Q: A tryptophan in a loop near the start of the target's chain marks the site in question. The target is an ABM domain-containing protein, possibly one domain of it, and its partner is a 76-residue minibinder.

Target: MPGAWPPRLFSAFMGAAALVLSGGNGMAAPVTEPIVRIAELDIVPAELDAYKALLREEIDASVRSEPGVLSLNAVSVKDNPAQIRILEVYADQAAYEAHLKTPHFLKYKNGTAGMVRSLKLIETDPILLRSKSAGR

Starting binder: MSLREEVREIFKEVLKEEGWKEDDVLVLFFEVEDIDDKSDEEILEMAKKQLGGFEDYEEFVVVELGNKVLVFFKLK

How do they fit together?

A: The binder's E13 rests against that tryptophan, target W5, while its first helix and first strand lie along the target's helical stretch from L106 to M115. Other binder residues reach target Y96, L100 and K101. Every structure here is computed and every outcome is inferred from those structures, with nothing measured.

Q: The first design changes the binder's L to V at position 3, in the first helix, and K to R at position 68, in the third strand. What happens?

A: It ranks level with the start, which remains the running best. Either residue at position 3 only grazes target G114. K68 hydrogen-bonds to the backbone of target R117, whereas R68 finds no lasting partner and the binder shifts, so that bond seems dispensable.

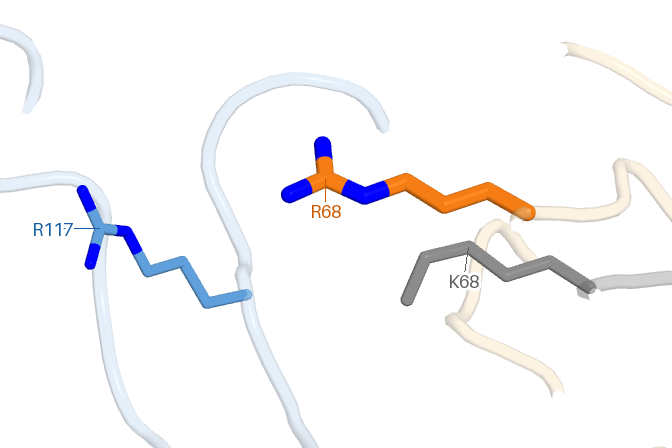
K to R at position 68 near target R117, with the old side chain gray, the new one orange and target residues blue. These views use one predicted model apiece and draw its polar contacts as dashes; the description keeps to bonds found in a majority of the models.

Q: What about M to Q at position 1, the binder's tip?

A: The substitution is predicted to be tolerated, without a gain. Neither residue holds on to the target. The binder moves and its Q50 settles against target L119, but the running best stands.

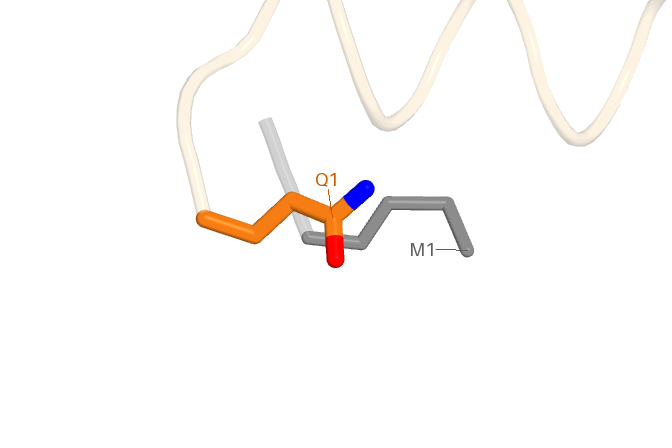
M to Q at position 1, with no target residue close enough to draw.

Q: And L to V at position 28, in the first strand?

A: This design ranks higher and becomes the running best. L28 lies against target K109, and the shorter valine gives up that contact. The binder resettles, with its F29 now reaching target G114. Less bulk may let the strand sit more comfortably along the target's helix.

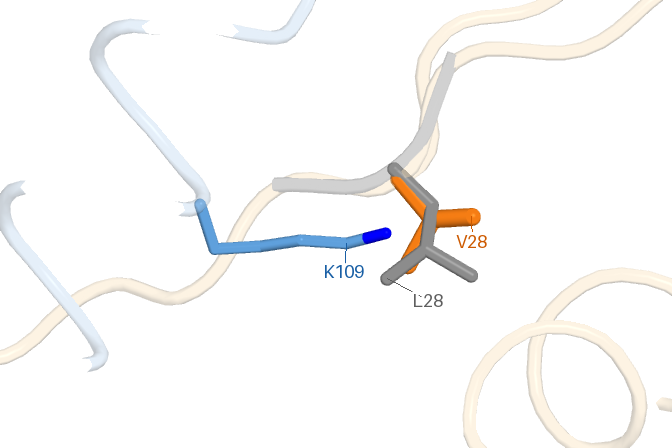
L to V at position 28 near target K109, with the old binder overlaid on the new pose.

Q: With V28 in place, how does V to I at position 25, in the same strand, fare?

A: It ranks far lower and is dropped. The backbone of V25 hydrogen-bonds to target N110, but with isoleucine no reliable binding arrangement emerges. Isoleucine has the same backbone groups, so its extra carbon may crowd the strand or disturb the binder's own packing.

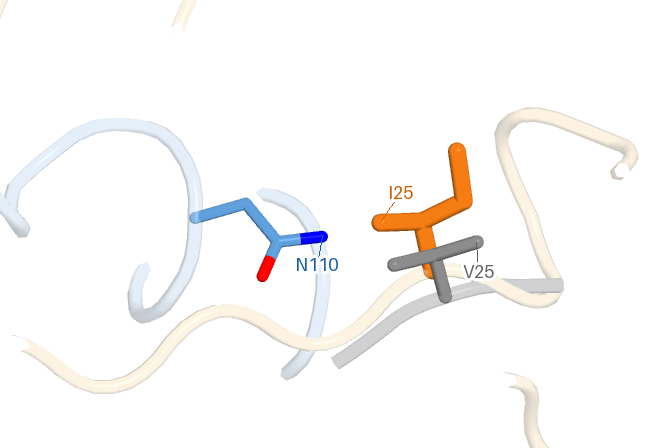
V to I at position 25 near target N110, overlaid on the earlier pose.

Q: What does E to D at position 59, in the second strand, do?

A: It comes out even in the prediction and is not kept. E59 only brushes target P7. Aspartate retains the charge on a shorter arm and loses that touch as the binder shifts, apparently at little cost.

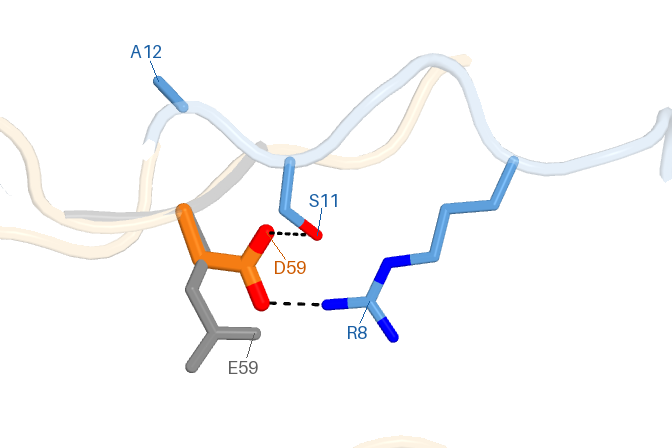
E to D at position 59 near target R8, S11 and A12, with the old binder overlaid on the new pose.

Q: Next is L to E at position 75, in the third strand.

A: That is predicted to be severely damaging, so leucine stays. L75 nestles against target K101 and L106, while glutamate keeps only K101. The binder moves, and its V7 leaves target G114. A charged group is probably a poor substitute for a hydrocarbon beside L106, even with a lysine nearby.

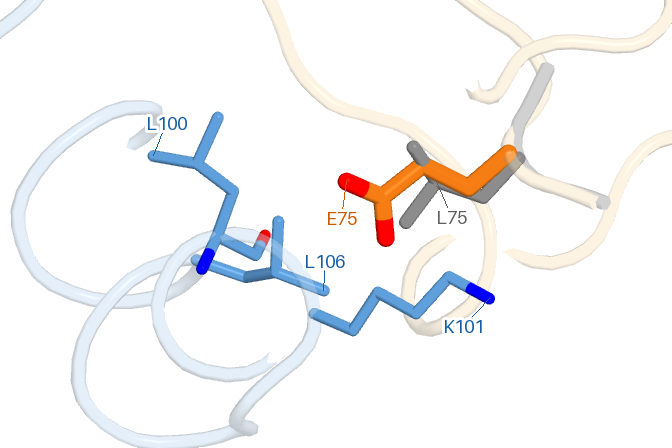
L to E at position 75 near target L100, K101 and L106, with the old binder overlaid on the new pose.

Q: How about E to R at position 17, in the first helix?

A: The ranking hardly moves, and the running best is unchanged. Neither side chain engages the target consistently, which may be why reversing the charge matters so little.

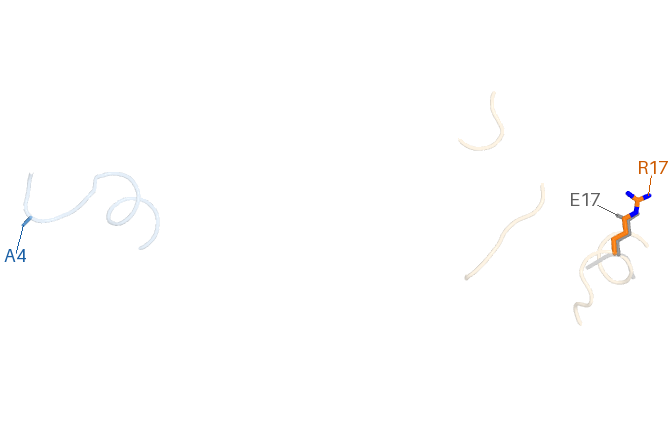
E to R at position 17 near target A4.

Q: What comes of S to Y at position 2, in the opening loop, with F to S at position 11, in the first helix?

A: The pair comes out behind in the prediction and is discarded. Y2 leans on target E47, which serine only skims. But S11 loses the contact F11 makes with target N110, and binder V7 parts from target G114 as the complex rearranges. Serine may be too short to reach N110, though neither substitution can be blamed separately.

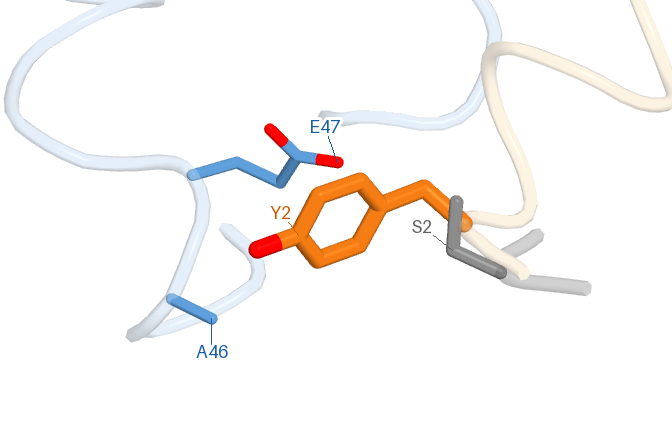
S to Y at position 2 near target A46 and E47.

Q: And E to M at position 64, in the second strand?

A: It is neither superior nor inferior by the score, and is set aside. Methionine lies along target R8, where glutamate has no stable contact in the running best. The binder shifts, its V7 meets target A113, and its Q50 bonds to the backbone of target L119. Added contacts do not necessarily lift a design.

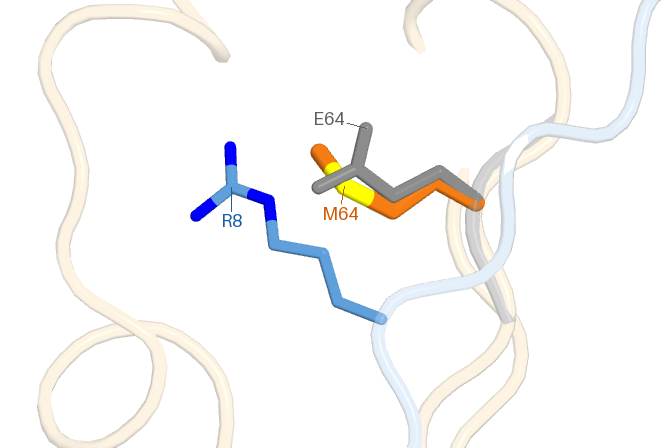
E to M at position 64 near target R8, with the old binder overlaid on the new pose.

Q: What about F to H at position 29, in the first strand, with L to N at position 44, in the second helix?

A: Together they are expected to enhance affinity, and both enter the running best. F29 covers target A113 and G114, while H29 keeps A113 and reaches V116 and L119. N44 only brushes target F10, against which leucine rests fully.

In the new arrangement, binder L3 and V7 meet target G114 and A113 respectively, and R4 forms a backbone-to-backbone hydrogen bond with G114, though binder D56 stops leaning on target K101. The smaller, more polar ring may help the first helix settle, but the credit belongs to the pair.

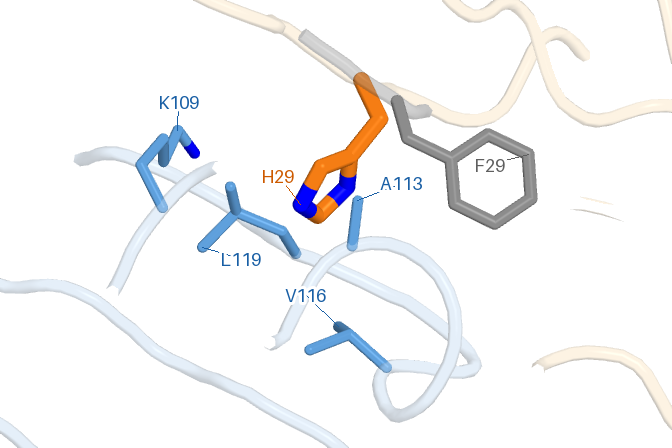
F to H at position 29 near target K109, A113, V116 and L119, with the old binder overlaid on the new pose.

Q: Building on that, what does F to Q at position 11, in the first helix, give?

A: It comes out ahead in the prediction and is carried forward. Phenylalanine simply rests on target N110, whereas glutamine hydrogen-bonds to that residue's backbone. Binder E22 also gains contact with N110, and L75 with target K101, although the backbone of V27 loses its bond to N110. Glutamine plausibly combines the reach that serine lacks with a polar tip suited to this spot.

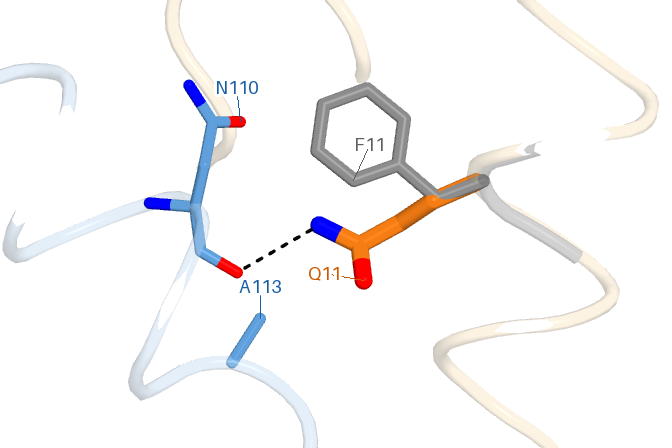
F to Q at position 11 near target N110 and A113.

Q: And E to K at position 9, in the same helix?

A: It is predicted to be neutral and is not adopted. Neither residue has a regular partner on the target, so the switch of charge seems to go unnoticed.

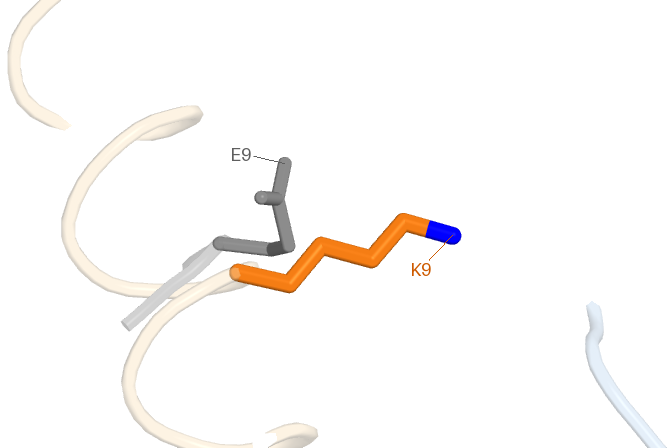
E to K at position 9, with no target residue close enough to draw.

Q: How does Y to L at position 57, in the loop before the second strand, turn out?

A: The design is far inferior by the score, and tyrosine remains. Y57 has no persistent target contact, yet with leucine the binder has no dependable placement. The contacts do not explain this; the ring may support the binder's own structure.

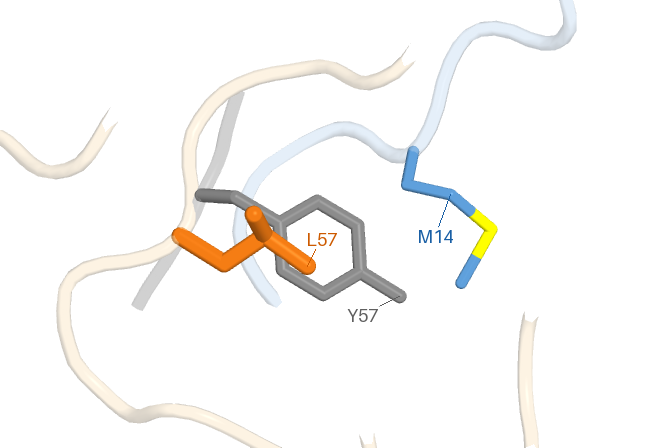
Y to L at position 57 near target M14, overlaid on the earlier pose.

Q: What of E to F at position 58, in the second strand, with L to A at position 75, in the third?

A: This design falls far behind in the prediction, and neither substitution is kept. E58 has no firm target contact, L75 sits against target K101 and L106, and the variant yields no trustworthy complex. Alanine may be too small to cover L106, but the new phenylalanine could also be responsible.

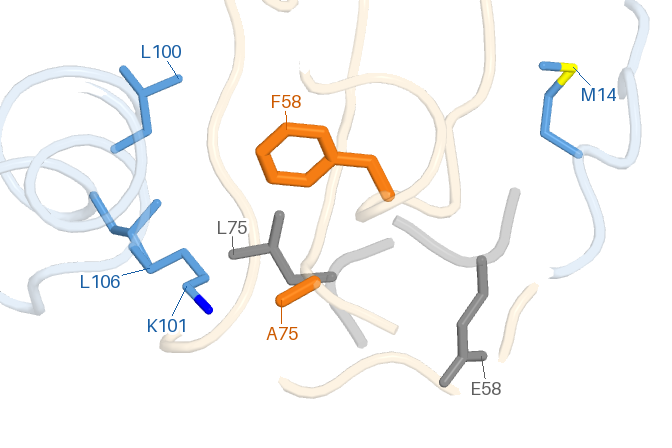
E to F at position 58 and L to A at position 75 near target M14, L100, K101 and L106.

Q: Now Q to R at position 50, in the second helix?

A: It is expected to reduce affinity sharply, so the running best holds. The backbone of Q50 hydrogen-bonds to target R37. Arginine loses that bond and only grazes target L119, and a new contact between binder M1 and target P2 does not compensate. A longer, positive side chain may be unwelcome near target R37 and R117.

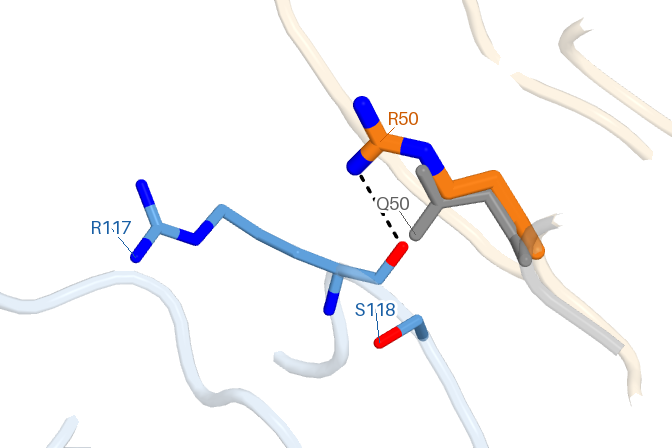
Q to R at position 50 near target R117 and S118, with the old binder overlaid on the new pose.

Q: What happens with E to M at position 13, in the first helix?

A: It ranks about the same and is left out. E13 rests on target W5, and methionine, though more hydrophobic, does not maintain the contact. This particular touch on the tryptophan appears to contribute little.

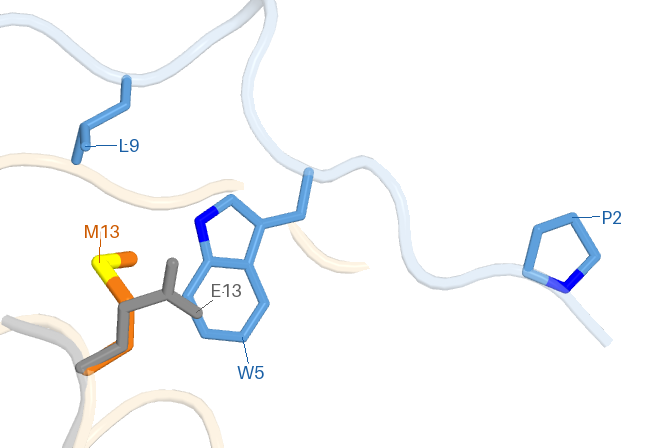
E to M at position 13 near target P2, W5 and L9.

Q: And K to R at position 48, in the second helix?

A: The prediction is a draw, leaving the running best in place. The binder shifts, but both side chains are positive and neither stays in contact with the target.

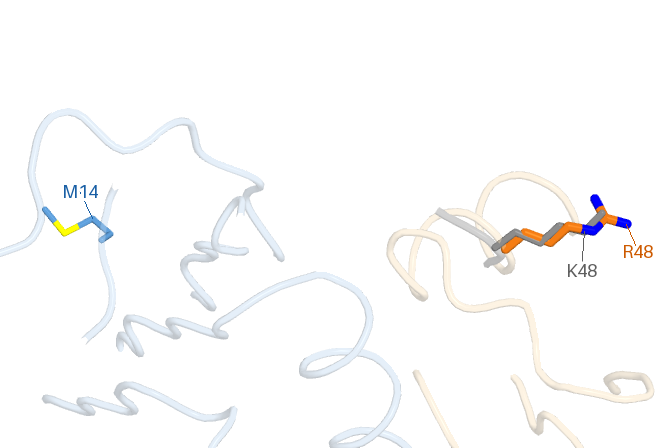
K to R at position 48 near target M14.

Q: How about N to W at position 44, in the second helix, with L to Q at position 75, in the third strand?

A: The design ranks much lower and is dropped. N44 has no lasting target contact by now, L75 still lies on target K101 and L106, and the variant has no credible docked arrangement. Tryptophan may be too bulky, or glutamine too polar. Every design replacing L75 fares very poorly in the predictions, though only glutamate isolates that position.

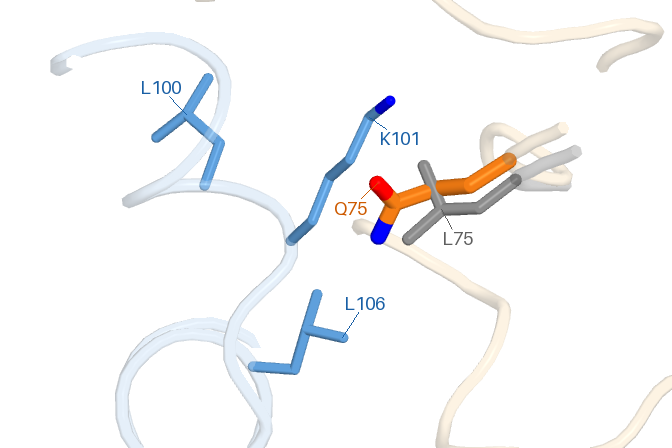
L to Q at position 75 near target L100, K101 and L106.

Q: Which design is best overall?

A: The one carrying F to Q at position 11, L to V at position 28, F to H at position 29 and L to N at position 44. It ranks far higher than the start, and its interface is predicted with confidence.

Its sequence: MSLREEVREIQKEVLKEEGWKEDDVLVVHFEVEDIDDKSDEEINEMAKKQLGGFEDYEEFVVVELGNKVLVFFKLK

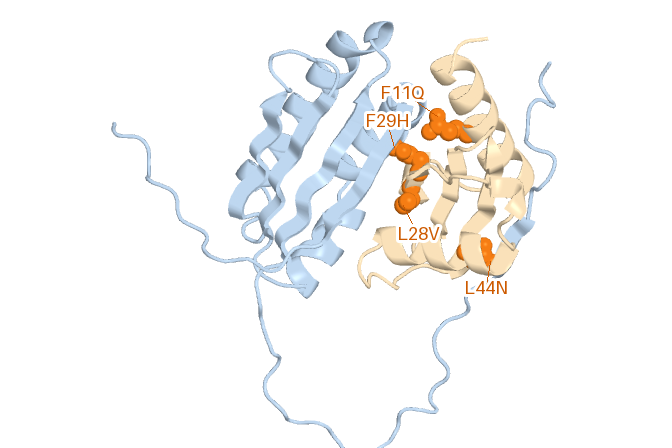
The final complex, with the target pale blue, the binder pale orange and side chains that differ from the start as orange spheres.

Q: So what does this target want from a binder?

A: The predictions favor a close fit along the target's helical face. Hydrophobic binder residues cover it: L75 on K101 and L106, L26 on L100, F105, L106 and K109, and L3 and V7 around G114. Target N110 takes hydrogen bonds from the backbone of binder V25 and from a long polar side chain, Q11. A compact valine suits binder position 28, and H29, favored together with N44, spans target A113, V116 and L119.

The binder's backbone at Q50, L51 and G52 bonds to target R37, Y96 and Q93. Binder R4 forms a salt bridge with target E47, D56 with K101, and D40 and E64 with R8, although E64 appears replaceable. Binder positions 1, 9, 13, 17, 48 and 59 tolerate the substitutions tried.

The predictions argue against isoleucine at binder position 25, arginine at 50, leucine in place of Y57 despite its lack of steady target contact, and trading L75 for a charged residue or, less certainly, a small or polar one.